# Antibody design against a Nostoc DUF6985 protein

A phenylalanine on one of the target's loops offers an aromatic ring at a binding site otherwise rich in charged and polar side chains. The target is a DUF6985 domain-containing protein from an unclassified Nostoc, possibly just one domain of it, and the binder is an antibody Fv.

Target sequence: MKPDTLEKVLATLRTDNFGAIEASIYFAKFDKNVRLAVDKELDAYDKRCIQTFFAWGETLFTKLQQASFQYYQAHLDSIGEPIEIASAEIWNHCQPMNIHFLSSQQDSLSTFIDVELECDWEIEHGMQWLVKNTDELVFVAPYNGHADPDCKLDLSWWNFA

Starting design: VH: QVQLQQPGAELVKPGASVKMSCKASGYTFTPHIITWVKQRPGQGLEWIGDIITDKGKTNYNEKFKSKATLTVDTSSSTAYMQLRSLTSEDSAVYYCARSPPGSWSSRGRLYYWGQGTSVTVSS VL: DIVLTQSPVSLAVSLGQRATISCRASESVIEFGDTFLYWYQQKPGQAPKLLIYRASKLASGIPARFSGSGSRTDFTLTIHPVEADDVATYYCQQYVDDITTFGGGTKLEIK

The predicted pose of the binder on its target:
């Protein structure tokens, strides 16, 4: 089943062995079901986020492609290796693994969707996207465990958004 | 540079308990899972259980629920496993292991391993 | 729990040749669209070392002569060409529903 509607996502809710609530959500860009982490009961904000996620379109993915490629370039440059993947090919070298909806204390009207990806060029940290609404990149970086929609990260950490 | 340090050996008597440590270093603190694995001499690997370091939530192999207790001390970055009511069947090497830093996608991927604690239960 | 059955239990392979190790799962090891199957190498007296994750992806620092393949329940670790340093026991592992199980192991020797 492809959980590609709010109703289908809600039908996949379960509790894992650590007591965390999780669901399955279909990521059409990658033709893949992805884990959705739920911090608590799935509430009205979470439902808005699900609807926002399904409204993501090519304008956003063009921005994500550019930012993700810049991460790739910066990583290779940092280890002294030449670029071998074209920008148009970047999606063949990463995949989403987990999605988390984050609440902002500063902006309760917007949605903030955190995506964790595996990527071929950096297998230890992978890649993190934090997207505001349908078109604004807050964070595109190596995964570092931060999930802060207000983006109070140390400026020394890479952010290609 | 992630390192998991375990004591090398423990000699214990039947019926006693033993508590062994797994001290982590070389990484930024983030929630992650420490996995404990048993290996008897000349035998395969057997999963004991997992502990999440931020709040100490655990998930045990059913076979080990009455045998093992996993804990964590986040202030010292040390995970512990206590084995109780020891018998000769508990003589084994016990490993701690963990995934790369801080993500859902690395769960189950045991990239970092301690060198193991050899427990000998002598009757 | 998902049972992993490895075959063969042991094998002997000439230097430079291909070693093929099988791991069969009693149930699918796919969760949320991802395959949670891993391969480890263990040399005598040492901790296991991760070789392959997600069935087919090479772990950091592992030579390209190691490769993994398979889907759902049937998986293969391939070593080609086999080198003397590859003498070890190899284990598959799965992680579905937060439960880890290991295969019984396959011992590789040089002919």
């Amino acid at each position: 089943m492809k959980p590609d509607t709010l109703e289908k996502v809600l039908a996949t809710l379960r509790t894992d062995n650590f007591g965390a609530i999780e669901a399955s959500i279909y990521f059409a860009k990658f033709d893949k079901n992805v884990r959705l982490a739920v911090d608590k009961e799935l509430d009205a904000y979470d439902k808005r986020c699900i609807q926002t996620f399904f409204a993501w379109g090519e304008t956003l993915f063009t921005k994500l492609q550019q930012a993700s490629f810049q991460y790739y370039q910066a990583h290779l440059d940092s280890i002294g290796e030449p670029i071998e993947i074209a920008s148009a090919e970047i999606w063949n070298h990463c995949q989403p693994m987990n999605i988390h909806f984050l609440s902002s204390q500063q902006d309760s009207l917007s949605t903030f969707i955190d995506v964790e990806l595996e990527c071929d060029w950096e297998i230890e940290h992978g890649m993190q996207w934090l997207v505001k609404n349908t078109d604004e990149l807050v964070f595109v970086a190596p995964y570092n465990g931060h999930a802060d929609p207000d983006c109070k990260l140390d400026l020394s950490w890479w952010n290609f958004a | 540079q992630v390192q998991l340090q375990q004591p090398g050996a423990e000699l214990v008597k039947p019926g006693a308990s033993v508590k062994m440590s797994c001290k982590a270093s070389g990484y930024t603190f983030t929630p992650h899972i420490i996995t404990w694995v048993k290996q008897r001499p000349g035998q395969g690997l057997e999963w004991i259980g997992d502990i999440i370091t931020d709040k100490g939530k655990t998930n045990y192999n059913e076979k080990f629920k009455s045998k093992a207790t996993l804990t964590v001390d986040t202030s010292s970055s040390t995970a512990y496993m206590q084995l109780r009511s020891l018998t000769s069947e508990d003589s084994a090497v016990y490993y701690c292991a963990r995934s790369p830093p801080g993500s859902w996608s690395s769960r189950g991927r045991l990239y970092y391993w301690g060198q193991g604690t050899s427990v000998t239960v002598s009757s | 729990d998902i049972v992993l059955t490895q075959s063969p239990v042991s094998l002997a392979v000439s230097l430079g040749q291909r070693a093929t190790i099988s791991c069969r799962a009693s149930e699918s090891v796919i969760e949320f669209g991802d395959t949670f199957l891993y391969w480890y190498q263990q040399k005598p007296g040492q901790a296991p070392k991760l070789l392959i994750y997600r069935a087919s992806k090479l772990a950091s620092g592992i030579p390209a002569r190691f490769s993994g393949s398979g889907s759902r329940t049937d998986f293969t670790l391939t070593i080609h060409p086999v080198e003397a340093d590859d003498v070890a026991t190899y284990y598959c592992q799965q992680y579905v529903d937060d439960i880890t199980t290991f295969g019984g192991g396959t011992k590789l020797e040089i002919k």

All structures and effects on binding here are computed, not measured. Antibody residues are marked HC (heavy chain) or LC (light chain), and unmarked residues belong to the target. Numbering runs sequentially along each chain and follows no antibody scheme. Each trial is compared with the working design, the best found up to that point.

## Trial 1: HC S103D

HC S103, in CDR-H3, hydrogen bonds to E116 and lies against Y143. The mutation is predicted to be helpful and enters the working design. The aspartate hydrogen bonds to N98 instead, which may outweigh the cost of placing a negative charge near E116.

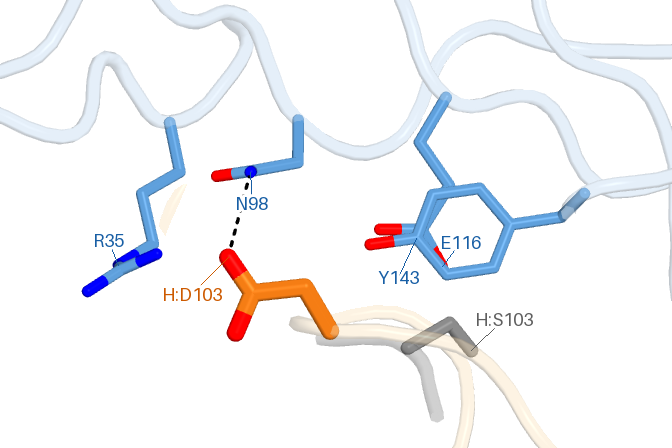
HC S103D near R35, N98, E116 and Y143, with the old side chain gray, the new one orange and target residues blue. These views use one predicted model apiece and draw its polar contacts as dashes; the text follows the consensus of the predictions, so the two can differ.

## Trial 2: HC T58I, HC R107W, LC F32K, LC D97Q

HC T58 grazes N17 and F18, while HC R107 forms a salt bridge with D16 but lies near the like-charged R35. LC F32 rests against E22, S24, V34 and R35, and LC D97 pairs with R14 and bonds through its backbone to N17.

Predicted affinity is about the same, and the set is not kept. The antibody adopts a different pose, with LC K32 brushing a patch around D39 and A147 and the other new residues making no lasting contact. This says little about what the old contacts are worth in the original pose.

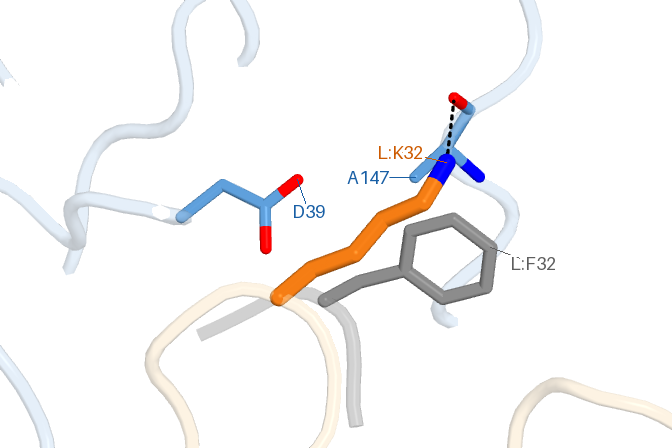
LC F32K near D39 and A147, with the old binder overlaid on the new pose.

## Trial 3: HC R107N, LC R54K

HC R107 pairs with D16, and LC R54, in CDR-L2, touches M97 and forms a salt bridge with E118. With both replaced, predicted affinity is far lower, so the arginines stay. HC N107 loses hold of the target, and LC K54 keeps the E118 bridge but leaves M97. Either loss could matter, as lysine preserves charge without arginine's broad, flat end.

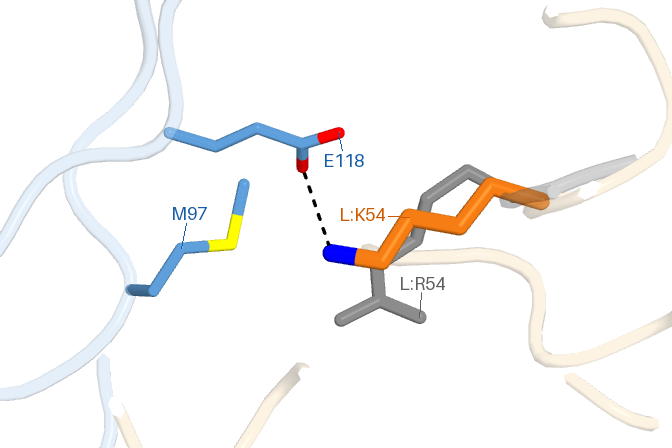
LC R54K beside M97 and E118.

## Trial 4: HC I52L, HC S105A, LC G33D

HC I52 contacts F18, HC S105 contacts M97, and LC G33 only skims N33. Together the mutations are predicted to be helpful, and all are carried forward. HC L52 and HC A105 keep the same nonpolar partners, while LC D33 settles against N33 and hydrogen bonds to its backbone. That bond is a plausible source of the gain, though no mutation is tested alone.

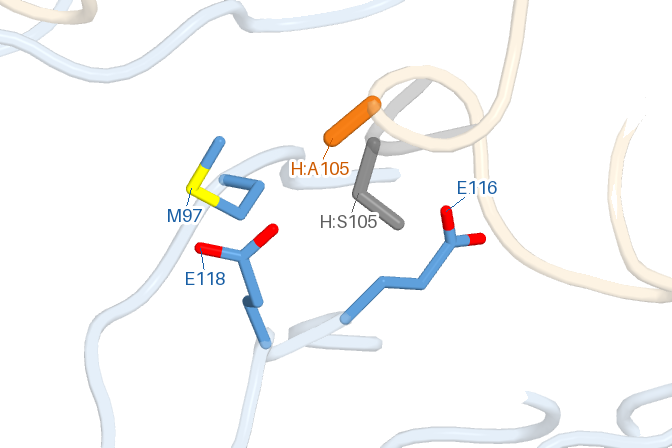
HC S105A with M97, E116 and E118.

## Trial 5: HC G102F, HC R109P, HC Y112T, LC F32L

In CDR-H3, HC G102 lightly touches E124 and Y143, HC R109 bonds to E118 and the I123 backbone, and HC Y112 hydrogen bonds to E124. LC F32 covers E22, S24 and R35.

The combination is predicted to be very harmful and is dropped. HC F102 and HC P109 find no stable partner, HC T112 retains the E124 bond, and LC L32 reaches only R35. Contacts from the CDR-H3 tip to M97, N98 and E116 also go. Removing a glycine and adding a proline may distort that loop, and leucine covers less surface than the ring.

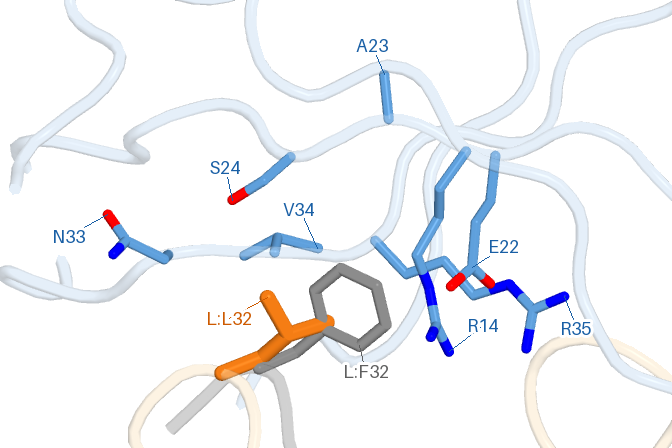
LC F32L with E22, S24 and R35 among the surrounding target residues.

## Trial 6: HC T58H, LC F32S, LC Y53R, LC D97T

HC T58 sits at the edge of N17 and F18, and LC F32 lies across E22, S24 and R35. The framework residue LC Y53 touches I123, and LC D97 binds R14 and N17.

Predicted affinity is much lower, leaving the working design as it is. LC R53 gains a salt bridge with E118, but HC H58 and LC T97 sit clear of the target, and LC S32 only grazes N33 and R35. HC D50 and HC L52 also leave F18. Losing both the aromatic cover and the R14 pairing is a likely cause.

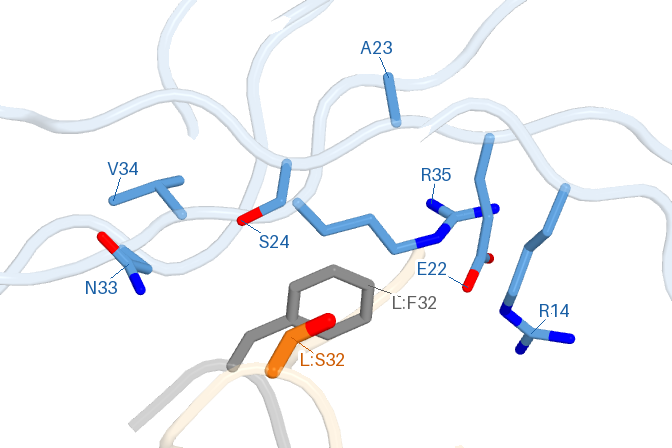
LC F32S facing E22, S24, N33 and R35.

## Trial 7: HC P101N, LC D98H

HC P101 lies against E124. LC D98, in CDR-L3, touches F18 and bonds to the N17 backbone, close to the like-charged D16. The pair is predicted to be harmless but brings no gain and is set aside. HC N101 bonds to the Y143 backbone and LC H98 to D16, while HC I33, HC D50 and HC L52 lose F18. The gains and losses may cancel.

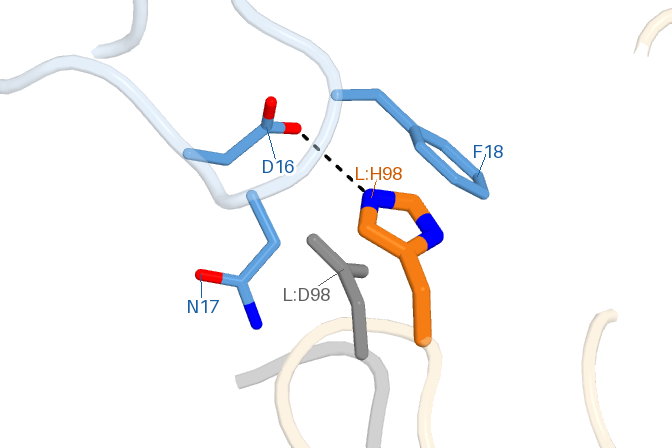
LC D98H next to D16, N17 and F18.

## Trial 8: HC D50N

HC D50, in CDR-H2, rests against F18. Predicted affinity holds level, and the aspartate stays. Asparagine has nearly the same shape and makes the same contact, suggesting that the charge matters little here.

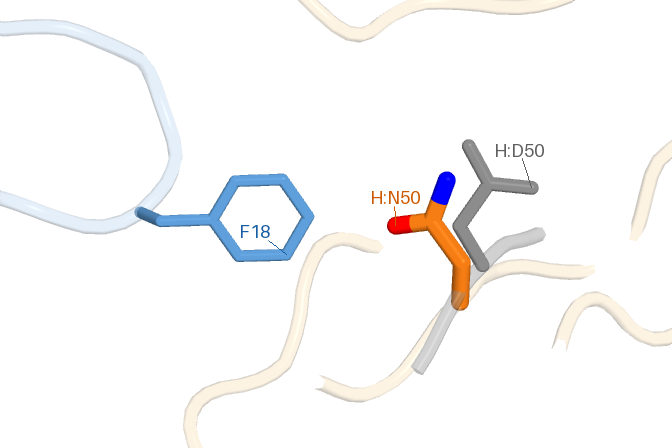
HC D50N beside F18.

## Trial 9: HC N59F, LC D33K

HC N59 touches F18, and LC D33 hydrogen bonds to the backbone of N33. These mutations are predicted to be strongly harmful and are discarded. The pose shifts: HC F59 fails to engage the target, nearby HC residues lose F18, and LC K33 scarcely reaches N33. Lysine cannot accept a hydrogen bond as aspartate does, and the added ring may not fit beside F18, but the two effects cannot be separated.

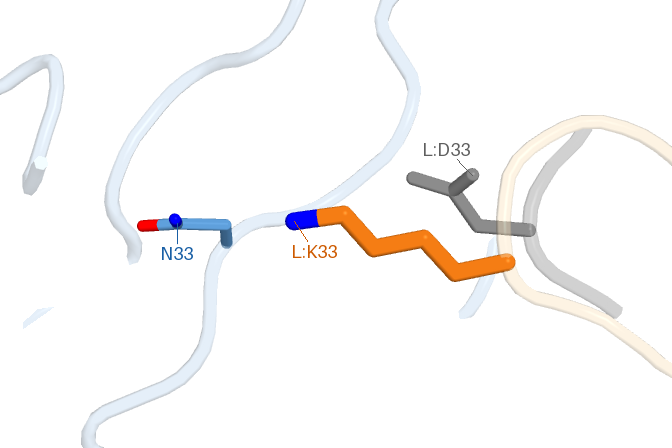
LC D33K near N33, with the old binder overlaid on the new pose.

## Trial 10: LC D98T

LC D98 contacts N17 and F18 while sitting near D16. Threonine is predicted to be harmless, with no advantage, and is not adopted. It touches D16 and F18 and hydrogen bonds to N17. Since removing the negative charge yields nothing, repulsion from D16 is probably mild.

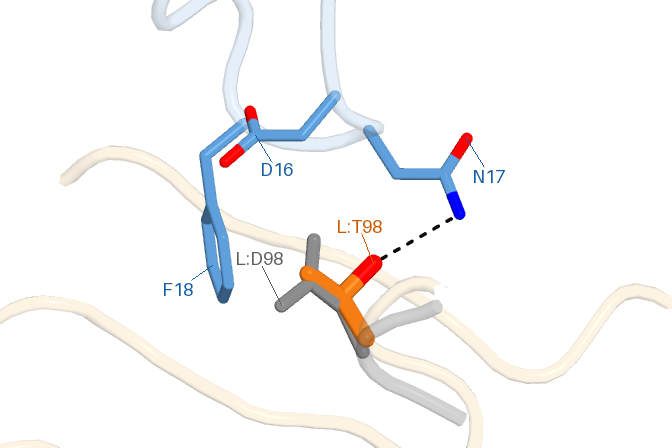
LC D98T with D16, N17 and F18.

## Trial 11: HC W104Y, LC F36L

HC W104, at the CDR-H3 tip, lies against R35 and N98, and LC F36 just brushes M97. Predicted affinity is higher, and both mutations join the working design. HC Y104 stays on R35, while LC L36 has no persistent contact. HC D103 now forms a salt bridge with R35 and a backbone bond to E116, so the smaller side chains may let the loop seat better.

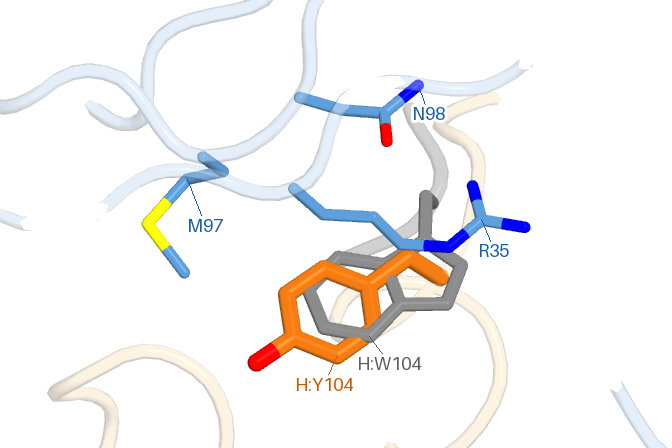
HC W104Y among R35, M97 and N98.

## Trial 12: HC D103E, LC D98V

HC D103 pairs with R35, touches N98 and bonds through its backbone to E116. LC D98 contacts N17 and F18. There is no real change in predicted affinity, so both aspartates remain. HC E103 trades the R35 bridge for hydrogen bonds to N98 and H100. LC V98 still lies against N17 and F18, although LC D97 loses its bridge to R14. Both mutated positions seem to allow some variation.

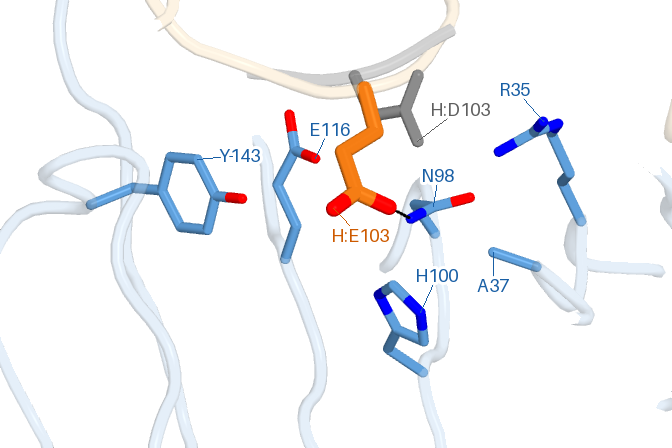
HC D103E near R35, N98, H100 and E116.

## Trial 13: HC P101K

HC P101 now rests against H125 and Y143. Lysine is predicted to be harmful and is rejected. Its backbone bonds to E124 and it still touches H125, but the Y143 contact goes, as do the HC D103 bridge to R35 and the HC R109 bond to I123. A positive side chain may suit this spot poorly, though the contacts do not settle the cause.

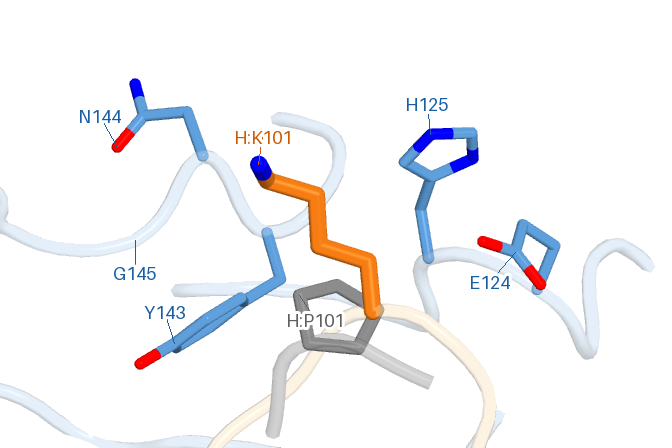
HC P101K with E124, H125 and Y143.

## Trial 14: HC P101E, HC R109M, HC Y112G, LC D34T

HC P101 touches H125 and Y143, HC R109 bonds to the I123 backbone, and HC Y112 bonds to E124. LC D34 pairs with K32 and touches M97.

Predicted affinity is higher, and this becomes the working design. HC E101 bonds backbone to backbone with E124 and, unlike the lysine, also hydrogen bonds to H125. LC T34 keeps a hydrogen bond to K32, while HC M109 only skims E118 and I123 and HC G112 makes no contact. The H125 bond may contribute, but credit belongs to the group. The old side chains at HC 109 and HC 112 appear dispensable in this setting.

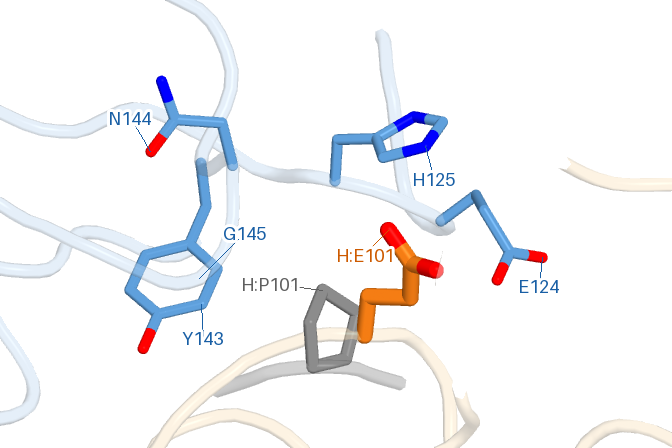
HC P101E with E124, H125 and Y143.

## Trial 15: LC Y53R

LC Y53 lies against E118 and I123. Arginine is predicted to be harmless without improving matters, so tyrosine stays. LC R53 forms salt bridges with E118 and D120 and still touches I123, while HC E101 loses its H125 bond. LC R54 and LC K57 already serve these acids, which may leave little to gain.

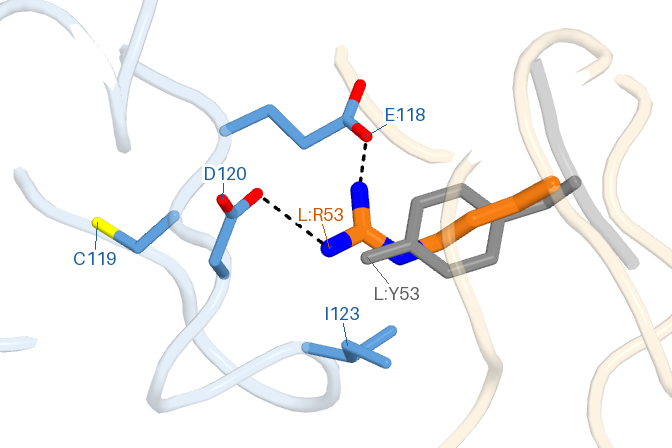
LC Y53R near E118, D120 and I123.

## The final design

The best design is the one from trial 14, with far higher predicted affinity than the start and a confidently modelled interface. It carries HC I52L, HC P101E, HC S103D, HC W104Y, HC S105A, HC R109M and HC Y112G, together with LC G33D, LC D34T and LC F36L.

Final design: VH: QVQLQQPGAELVKPGASVKMSCKASGYTFTPHIITWVKQRPGQGLEWIGDILTDKGKTNYNEKFKSKATLTVDTSSSTAYMQLRSLTSEDSAVYYCARSPEGDYASRGMLYGWGQGTSVTVSS VL: DIVLTQSPVSLAVSLGQRATISCRASESVIEFDTTLLYWYQQKPGQAPKLLIYRASKLASGIPARFSGSGSRTDFTLTIHPVEADDVATYYCQQYVDDITTFGGGTKLEIK

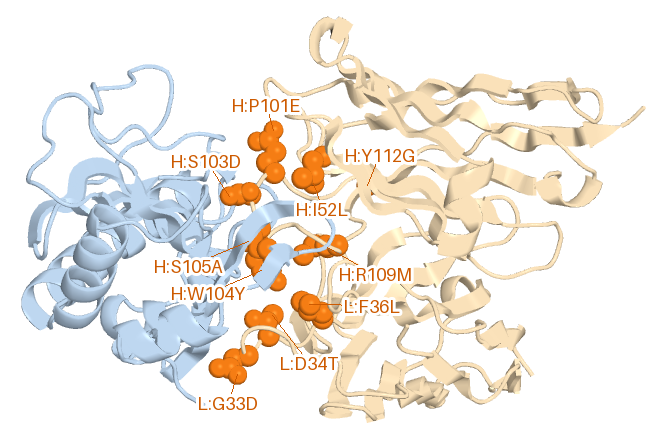
The final complex, with the target pale blue, the binder pale orange and side chains that differ from the start as orange spheres.

## What this target wants

The predictions favor a CDR-H3 that combines hydrogen bond acceptors with modest nonpolar contacts: glutamate at HC 101 by H125, an acid at HC 103 by N98, tyrosine at HC 104 on R35, and alanine at HC 105 on M97. HC D50, HC L52 and HC N59 surround F18.

On the light chain, they favor an aromatic LC 32 over E22, S24 and R35, and an acceptor at LC 33 for the N33 backbone. Complementary charges complete the interface, with LC E31 and LC D97 at R14, LC R54 at E118, LC K57 at D120, HC R107 at D16 and HC R98 at E124. Several of these are never varied, and others only in groups.

LC 98 tolerates varied side chains, while neutralizing HC 50 or adding positive charge at LC 53 brings no predicted gain. Lysine at HC 101 is disfavored on its own. On the weaker evidence of combined mutations, the predictions also argue against shrinking LC F32 to leucine or serine, replacing HC R107 and LC R54 together, phenylalanine at HC 59 with lysine at LC 33, and phenylalanine at HC 102 with proline at HC 109.